Interviewer: A phenylalanine sits among glutamates and arginines on the strands of our target, the [ribosomal protein bS18]-alanine N-acetyltransferase from Acidobacteriota.

The target sequence is: MNIRRATLADIPSMMHLDRHSPAAAHWTQEQYRQAFQHEGPDRLLLVAESSSGILGFLVALHLAPEWELENIVVAPTSRREGIGKRLLNTLLAAANETNSSAVFLEVRDSNAAAQTFYEEAGFNHTGRRKSYYTDPAEDAVLYRLTLN

The starting 72-residue minibinder is: SREERKERLLEIAREFLRERGVEGVEELEVYYARFNPDGNAILVARNPDYSARVYIDADGEIWRYVVYPREN

Predicted structure:
Amino acid sequence: MNIRRATLADIPSMMHLDRHSPAAAHWTQEQYRQAFQHEGPDRLLLVAESSSGILGFLVALHLAPEWELENIVVAPTSRREGIGKRLLNTLLAAANETNSSAVFLEVRDSNAAAQTFYEEAGFNHTGRRKSYYTDPAEDAVLYRLTLN
Amino acid sequence: SREERKERLLEIAREFLRERGVEGVEELEVYYARFNPDGNAILVARNPDYSARVYIDADGEIWRYVVYPREN
């Protein structure tokens, strides 16, 4: 299994993973295409690749002096293999290389698995935003990892 | 349209920052906008002196903002 930068050719696999993961952001095809455009802030797009295909991906946005983790998805059949942690650690390395101060994210209050994942990775709970999400309406829990 | 949504977010951001005494808000232009499927948005606007990043929820309320110097 290898972590590499995504290309436009990876979009079908990324969308497949997105659509088969109930907690994923559910971006449209156009949103995935726009993530590769160079207009505006830089993005980091990573895939976890194996001989059997793409097992997961991560999308992050460089909003200096911070990074925002926008989306992270791991195939259900490949969970508990540390793929999410490896994707996240690659983002953290990139954030350090850009001298960034933190990585920031939001997650649904009901998504306990993701919250545990971020907490185990060293993220701290920094707040809550009432009714942040729709379909269904739900609070966001906010997390931040400070980089030194 | 997408351009109309960007301009609406920009005006929301200008008014919010103006109320907080931030100068130069009329010179702000959209640098980046993201519209999430769940209704929240991020806007980055900038003028020659600074950048402003605002986080806007589905109700149109700003819940986080950062004003920082322009990078090169």

How do they meet?

Designer: That residue, the target's Phe104, lies against binder Tyr55 and Arg64. Binder arginines pair with the target's Glu66, Glu68 and Glu70, while aromatic side chains reach its loops. All structures and binding effects here are computed by a prediction model, with none measured in a laboratory.

Interviewer: What does V44G/E71M do?

Designer: It is predicted to diminish binding. Binder Val44, on strand 2, and Glu71, in a loop, only graze the target's Leu63 and Ala64. The variant has no reliable pose; glycine may loosen the strand, but those faint contacts explain little.

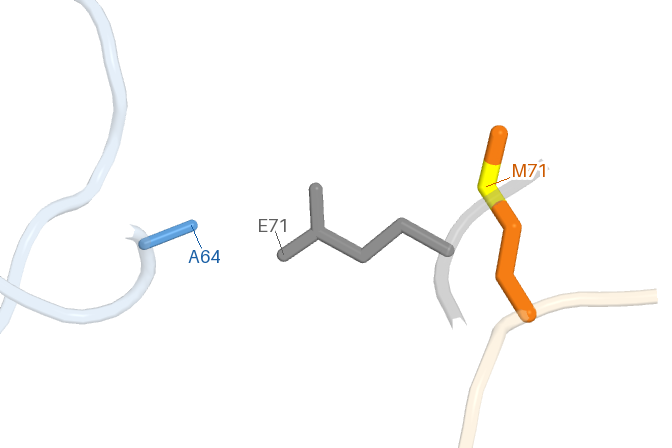
E71M laid onto the earlier pose near Ala64, with the old side chain gray, the new one orange and target residues blue. In every panel, a dashed line is a polar contact in that particular model; the text counts only contacts that most of the models share.

Interviewer: And F35D/R64Q?

Designer: Predicted binding is about unchanged, so the parent sequence, our best so far, stays. Binder Phe35 makes a backbone hydrogen bond to target Gln31, and Arg64 a salt bridge to target Glu66. Glutamine cannot keep that bridge, but the variant's placement is too uncertain to interpret.

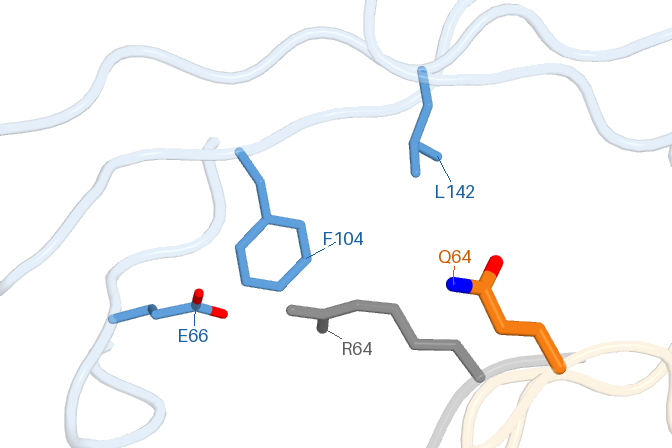
R64Q with target Glu66, Phe104 and Leu142.

Interviewer: How about Y32W/Y55M?

Designer: The pair is expected to enhance affinity greatly and becomes the parent sequence. On binder strand 1, Trp32 gives up tyrosine's hydrogen bond to target Arg43 but covers Gly40 as well as Pro41 and Leu61. Met55, on strand 3, still meets target Phe104. The broader ring may suit that nonpolar patch, though neither edit is isolated.

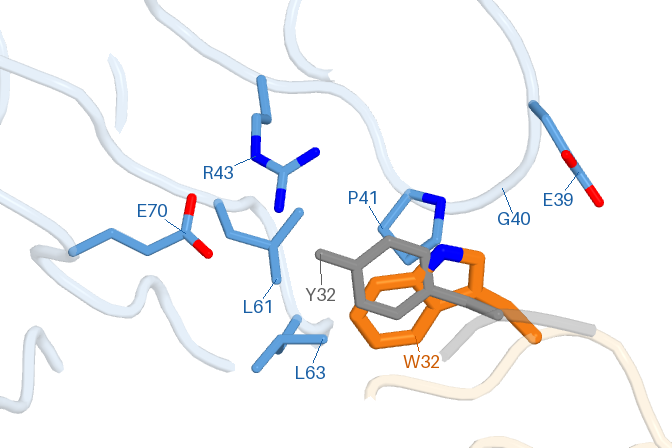
Y32W with target Gly40, Pro41, Arg43 and Leu61.

Interviewer: What follows from R53H?

Designer: It is predicted to stabilize the complex and is kept. On binder strand 3, histidine loses arginine's contact with target Phe104 and its bridge to Glu66. It stays against Leu63, nestles beside Ala64 and hydrogen-bonds to that residue's backbone. A compact ring perhaps fits this strand-to-loop junction better.

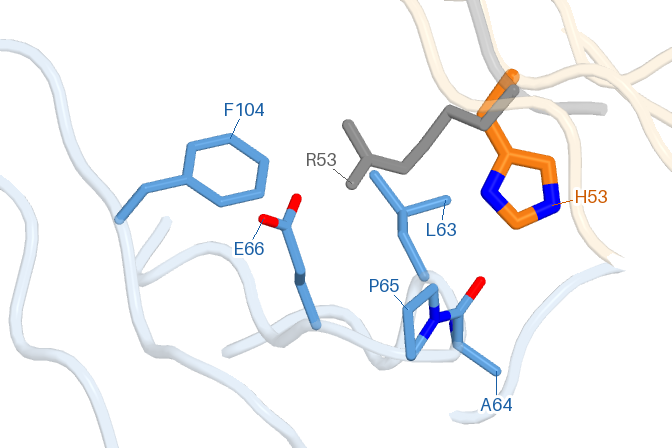
R53H with target Leu63, Ala64, Glu66 and Phe104.

Interviewer: What about R34N/Y68R?

Designer: Expected affinity is sharply reduced, and no dependable pose emerges. In the parent sequence, Arg34 on strand 1 bridges target Glu68 and Glu70, while Tyr68 on strand 4 rests on target Ala64 and Pro65. Losing the charge pairing, putting arginine against that nonpolar loop, or both could be responsible.

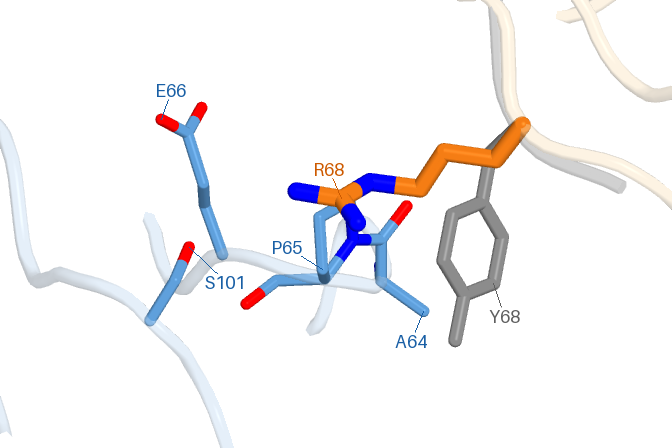
Y68R laid onto the earlier pose near target Ala64 and Pro65.

Interviewer: And W32S/R64L?

Designer: This is predicted to destabilize the complex severely, leaving its arrangement uncertain. Serine is probably too small to replace binder Trp32 over target Gly40, Pro41 and Leu61, and leucine cannot pair with target Glu66.

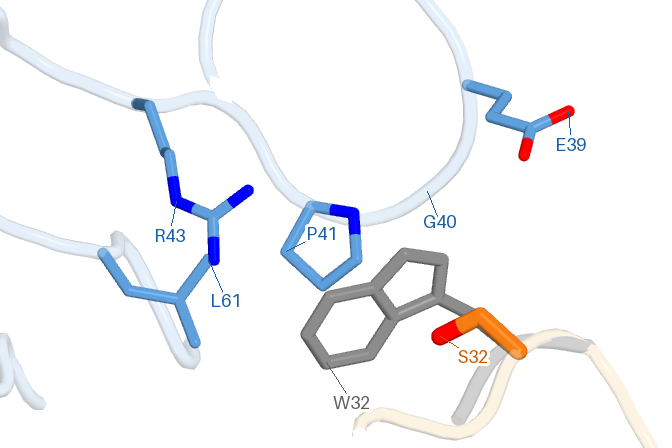
W32S laid onto the earlier pose near target Gly40, Pro41 and Leu61.

Interviewer: How does R34E/D38E fare?

Designer: It is predicted to diminish binding greatly, with no trustworthy pose. Glutamate at binder position 34 would face the target's Glu68 and Glu70, making repulsion plausible. Lengthening the binder's loop residue Asp38 could also disturb its fit against target Tyr133.

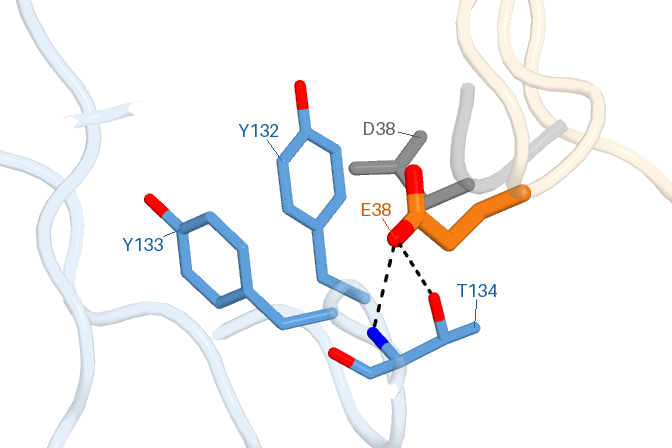
D38E with target Tyr132, Tyr133 and Thr134.

Interviewer: What happens with R34I/W63F?

Designer: A large reduction in affinity is expected, and the model cannot place the binder reliably. Isoleucine offers the target's glutamates no charge. Binder Trp63, on strand 4, spreads across target Glu106, Arg129, Tyr132 and Leu142, which a smaller ring may cover incompletely.

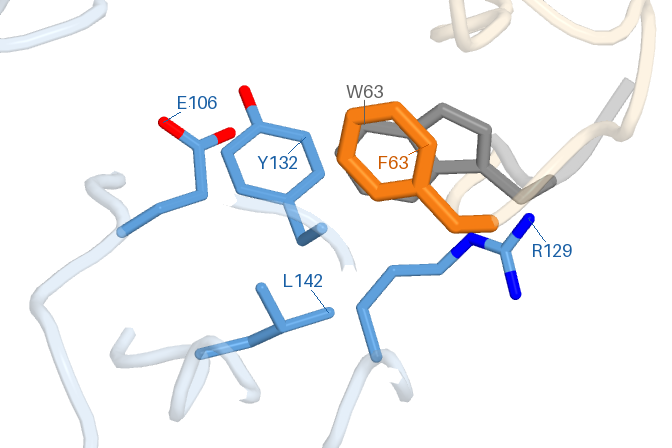
W63F with target Glu106, Arg129, Tyr132 and Leu142.

Interviewer: And Y68I alone?

Designer: It is predicted to destabilize the complex substantially. Binder Ile68 keeps target Pro65 but loses Ala64, and binder His53 also stops leaning on Ala64. A short, branched side chain may lack the reach to span this loop.

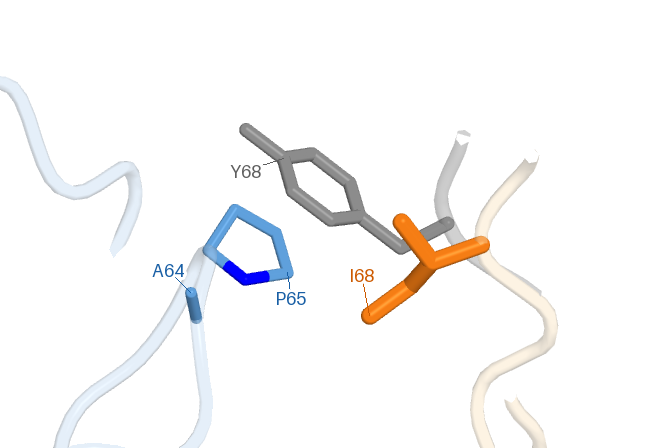
Y68I with target Ala64 and Pro65.

Interviewer: What of Y31N/W63D?

Designer: Expected affinity hardly changes, and the parent sequence stays. The binder docks differently, however. Its strand 1 position 31 trades contact with target Gly40 for a hydrogen bond to target Glu68, while Asp63 finds no lasting partner. This says little about whether the original pose can spare Trp63.

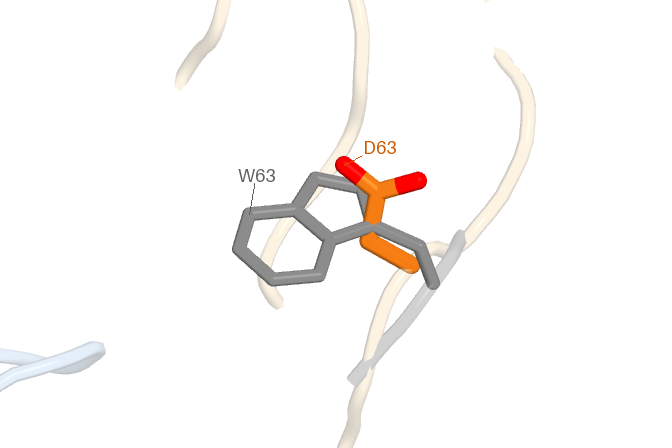
W63D, with the old binder laid onto the new pose and no target residue near enough to draw.

Interviewer: How about V44A/R64F?

Designer: Predicted binding is greatly diminished, without a credible pose. Binder Val44 only brushes target Pro41 and Leu63, though alanine could weaken its strand. Phenylalanine might lie against target Phe104 but cannot bridge to Glu66.

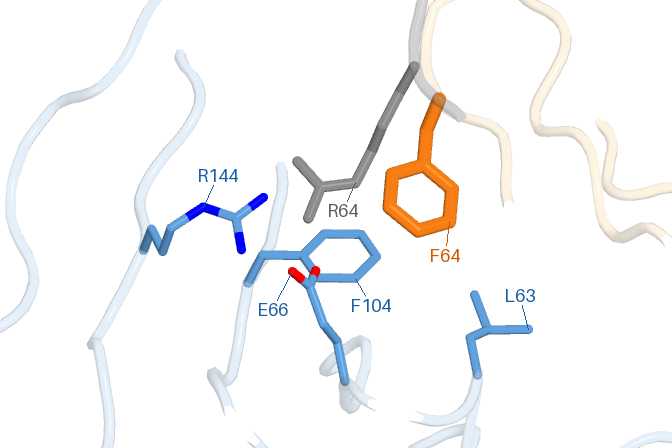
R64F with target Leu63, Glu66, Phe104 and Arg144.

Interviewer: What does R34K/I42M do?

Designer: It is expected to reduce affinity. Binder Lys34 retains the bridges to target Glu68 and Glu70, still near the like-charged Arg43. On strand 2, Met42 touches target Leu61 in addition to Leu63. The contacts don't account for the decline.

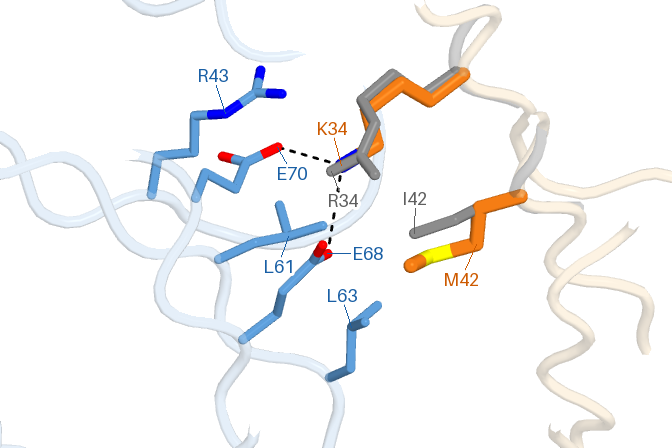
R34K/I42M with target Arg43, Leu61, Leu63, Glu68 and Glu70.

Interviewer: And D38N?

Designer: Predicted binding stays level, and the edit is not adopted. Binder Asn38 shifts from target Tyr133 to Tyr132 and hydrogen-bonds to its backbone, while binder Asn40 loses its own bond to that backbone. The exchange may simply cancel out.

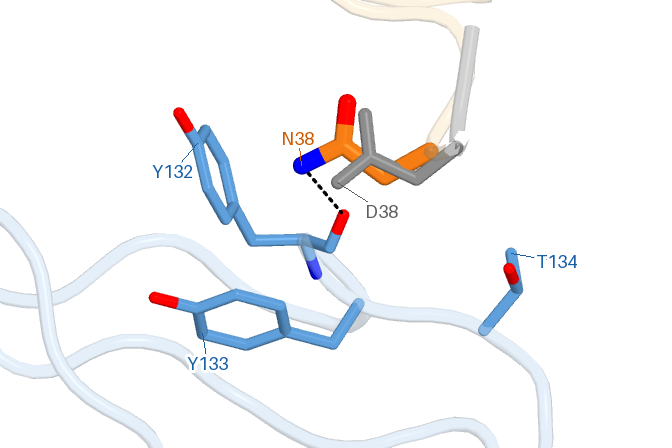
D38N with target Tyr132, Tyr133 and Thr134.

Interviewer: What comes of W63M/R64P?

Designer: The complex is predicted to be strongly destabilized, and the pose changes. Binder Met63 holds no consistent contact, and Pro64 meets target Glu39 instead of Glu66 and Phe104. Proline lacks a backbone amide hydrogen and may disrupt strand 4, on top of the lost tryptophan surface.

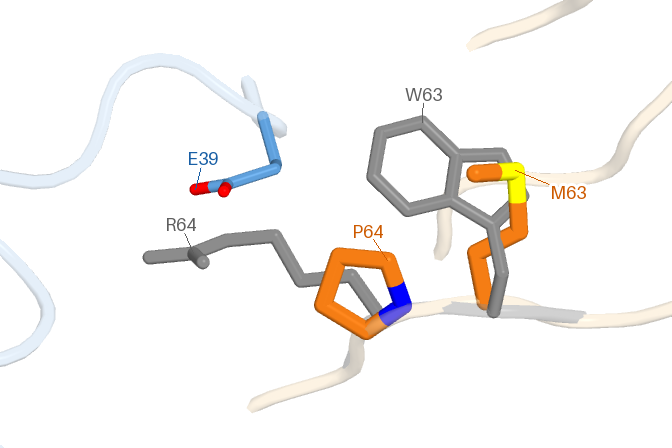
W63M/R64P near target Glu39, with the old binder laid onto the new pose.

Interviewer: How does M55Y/R64K compare?

Designer: It is predicted to boost binding, and both edits carry forward. The restored binder Tyr55 lies on target Phe104, and Lys64 keeps arginine's contacts, including the Glu66 bridge and the nearby positive Arg144. Binder Pro37 gains target Gln31, while His53 loses its packing on Ala64. Aromatic packing may help, but the similar contacts leave the cause open.

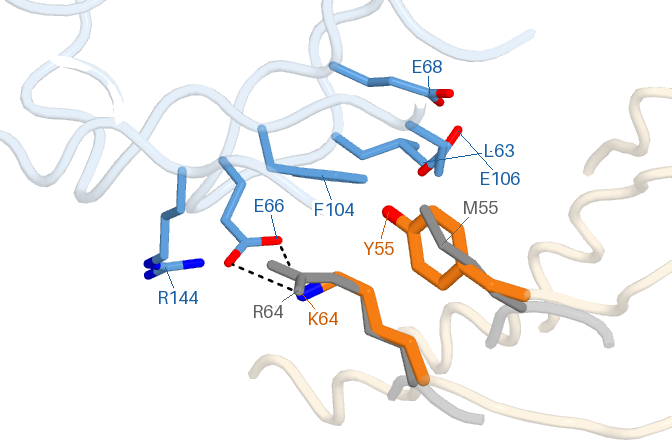
M55Y/R64K with target Glu66, Phe104 and Arg144.

Interviewer: And I42L/Y68E?

Designer: This variant is expected to enhance affinity and becomes the parent sequence. Binder Leu42 stays on target Leu63, and binder Trp32 now also lies against target Arg43. The binder's new Glu68 spans target Ala64 and Pro65, as tyrosine does and isoleucine does not. Reach may therefore matter more than aromaticity, although the edits' contributions cannot be separated.

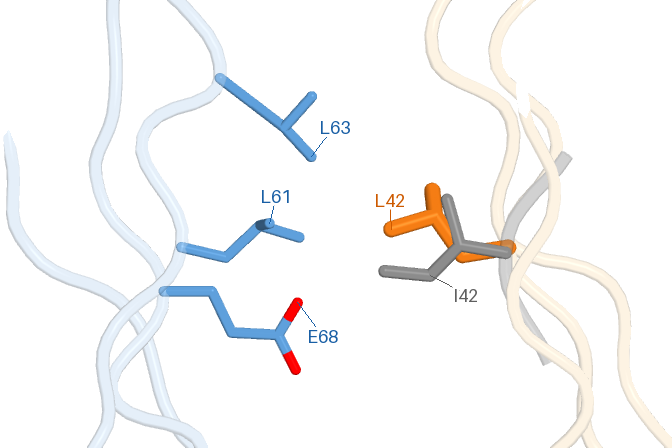
I42L with target Leu61, Leu63 and Glu68.

Interviewer: What about D57N/K64R?

Designer: It is predicted to diminish binding. In a binder loop, Asn57 loses aspartate's salt bridge to target Arg129, and binder Asp38 slips off target Tyr133. Arg64 keeps lysine's contacts, so the missing bridge is a plausible cause, though the return to arginine could contribute.

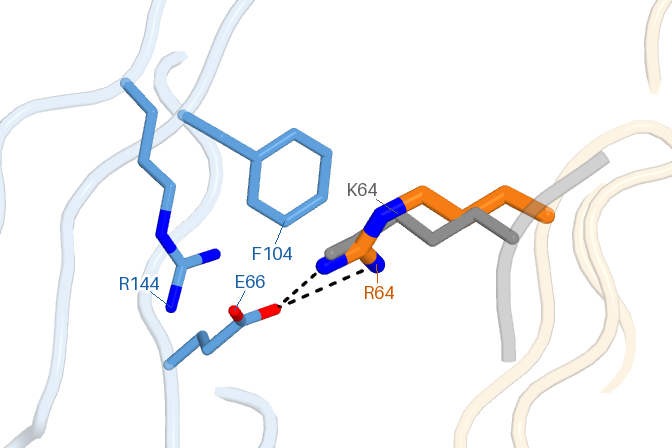
K64R with target Glu66, Phe104 and Arg144.

Interviewer: Which design comes out best overall?

Designer: The one carrying Y32W/I42L/R53H/R64K/Y68E. It is expected to have far higher affinity than the start, with a confidently modelled interface.

Its sequence is: SREERKERLLEIAREFLRERGVEGVEELEVYWARFNPDGNALLVARNPDYSAHVYIDADGEIWKYVVEPREN

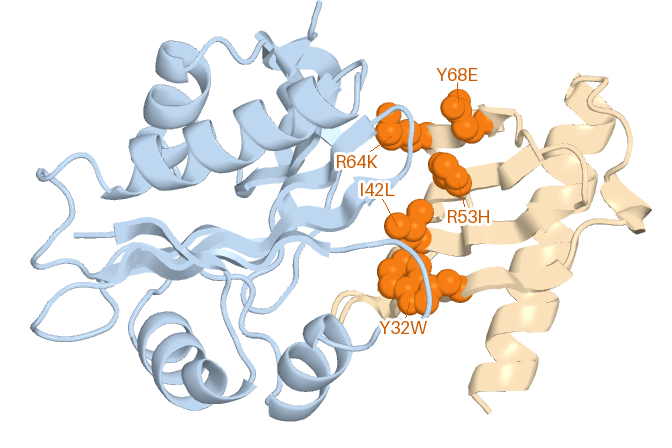
The whole final complex, with the target pale blue, the binder pale orange and side chains that differ from the start as orange spheres.

Interviewer: So what does this target want from a binder?

Designer: The predictions favor broad rings and matched charges. For packing, that means binder Trp32 over target Gly40, Pro41 and Leu61, Tyr55 on Phe104, and Trp63 across Glu106, Arg129, Tyr132 and Leu142. Binder Leu42 and the compact His53 suit target Leu63, while position 68 seems to need enough reach for Ala64 and Pro65.

For charge, they favor binder Arg34 facing target Glu68 and Glu70, Lys64 facing Glu66, and Asp57 facing Arg129. Small polar side chains at binder positions 38 and 40 fit the target's Tyr132 loop.

They argue against isoleucine at binder position 68. Less firmly, because the evidence comes from paired edits, they discourage removing the positive charge at 34, shrinking Trp32 or Trp63 in this pose, neutralizing Asp57, trimming Val44, and placing a hydrophobic residue or proline at 64.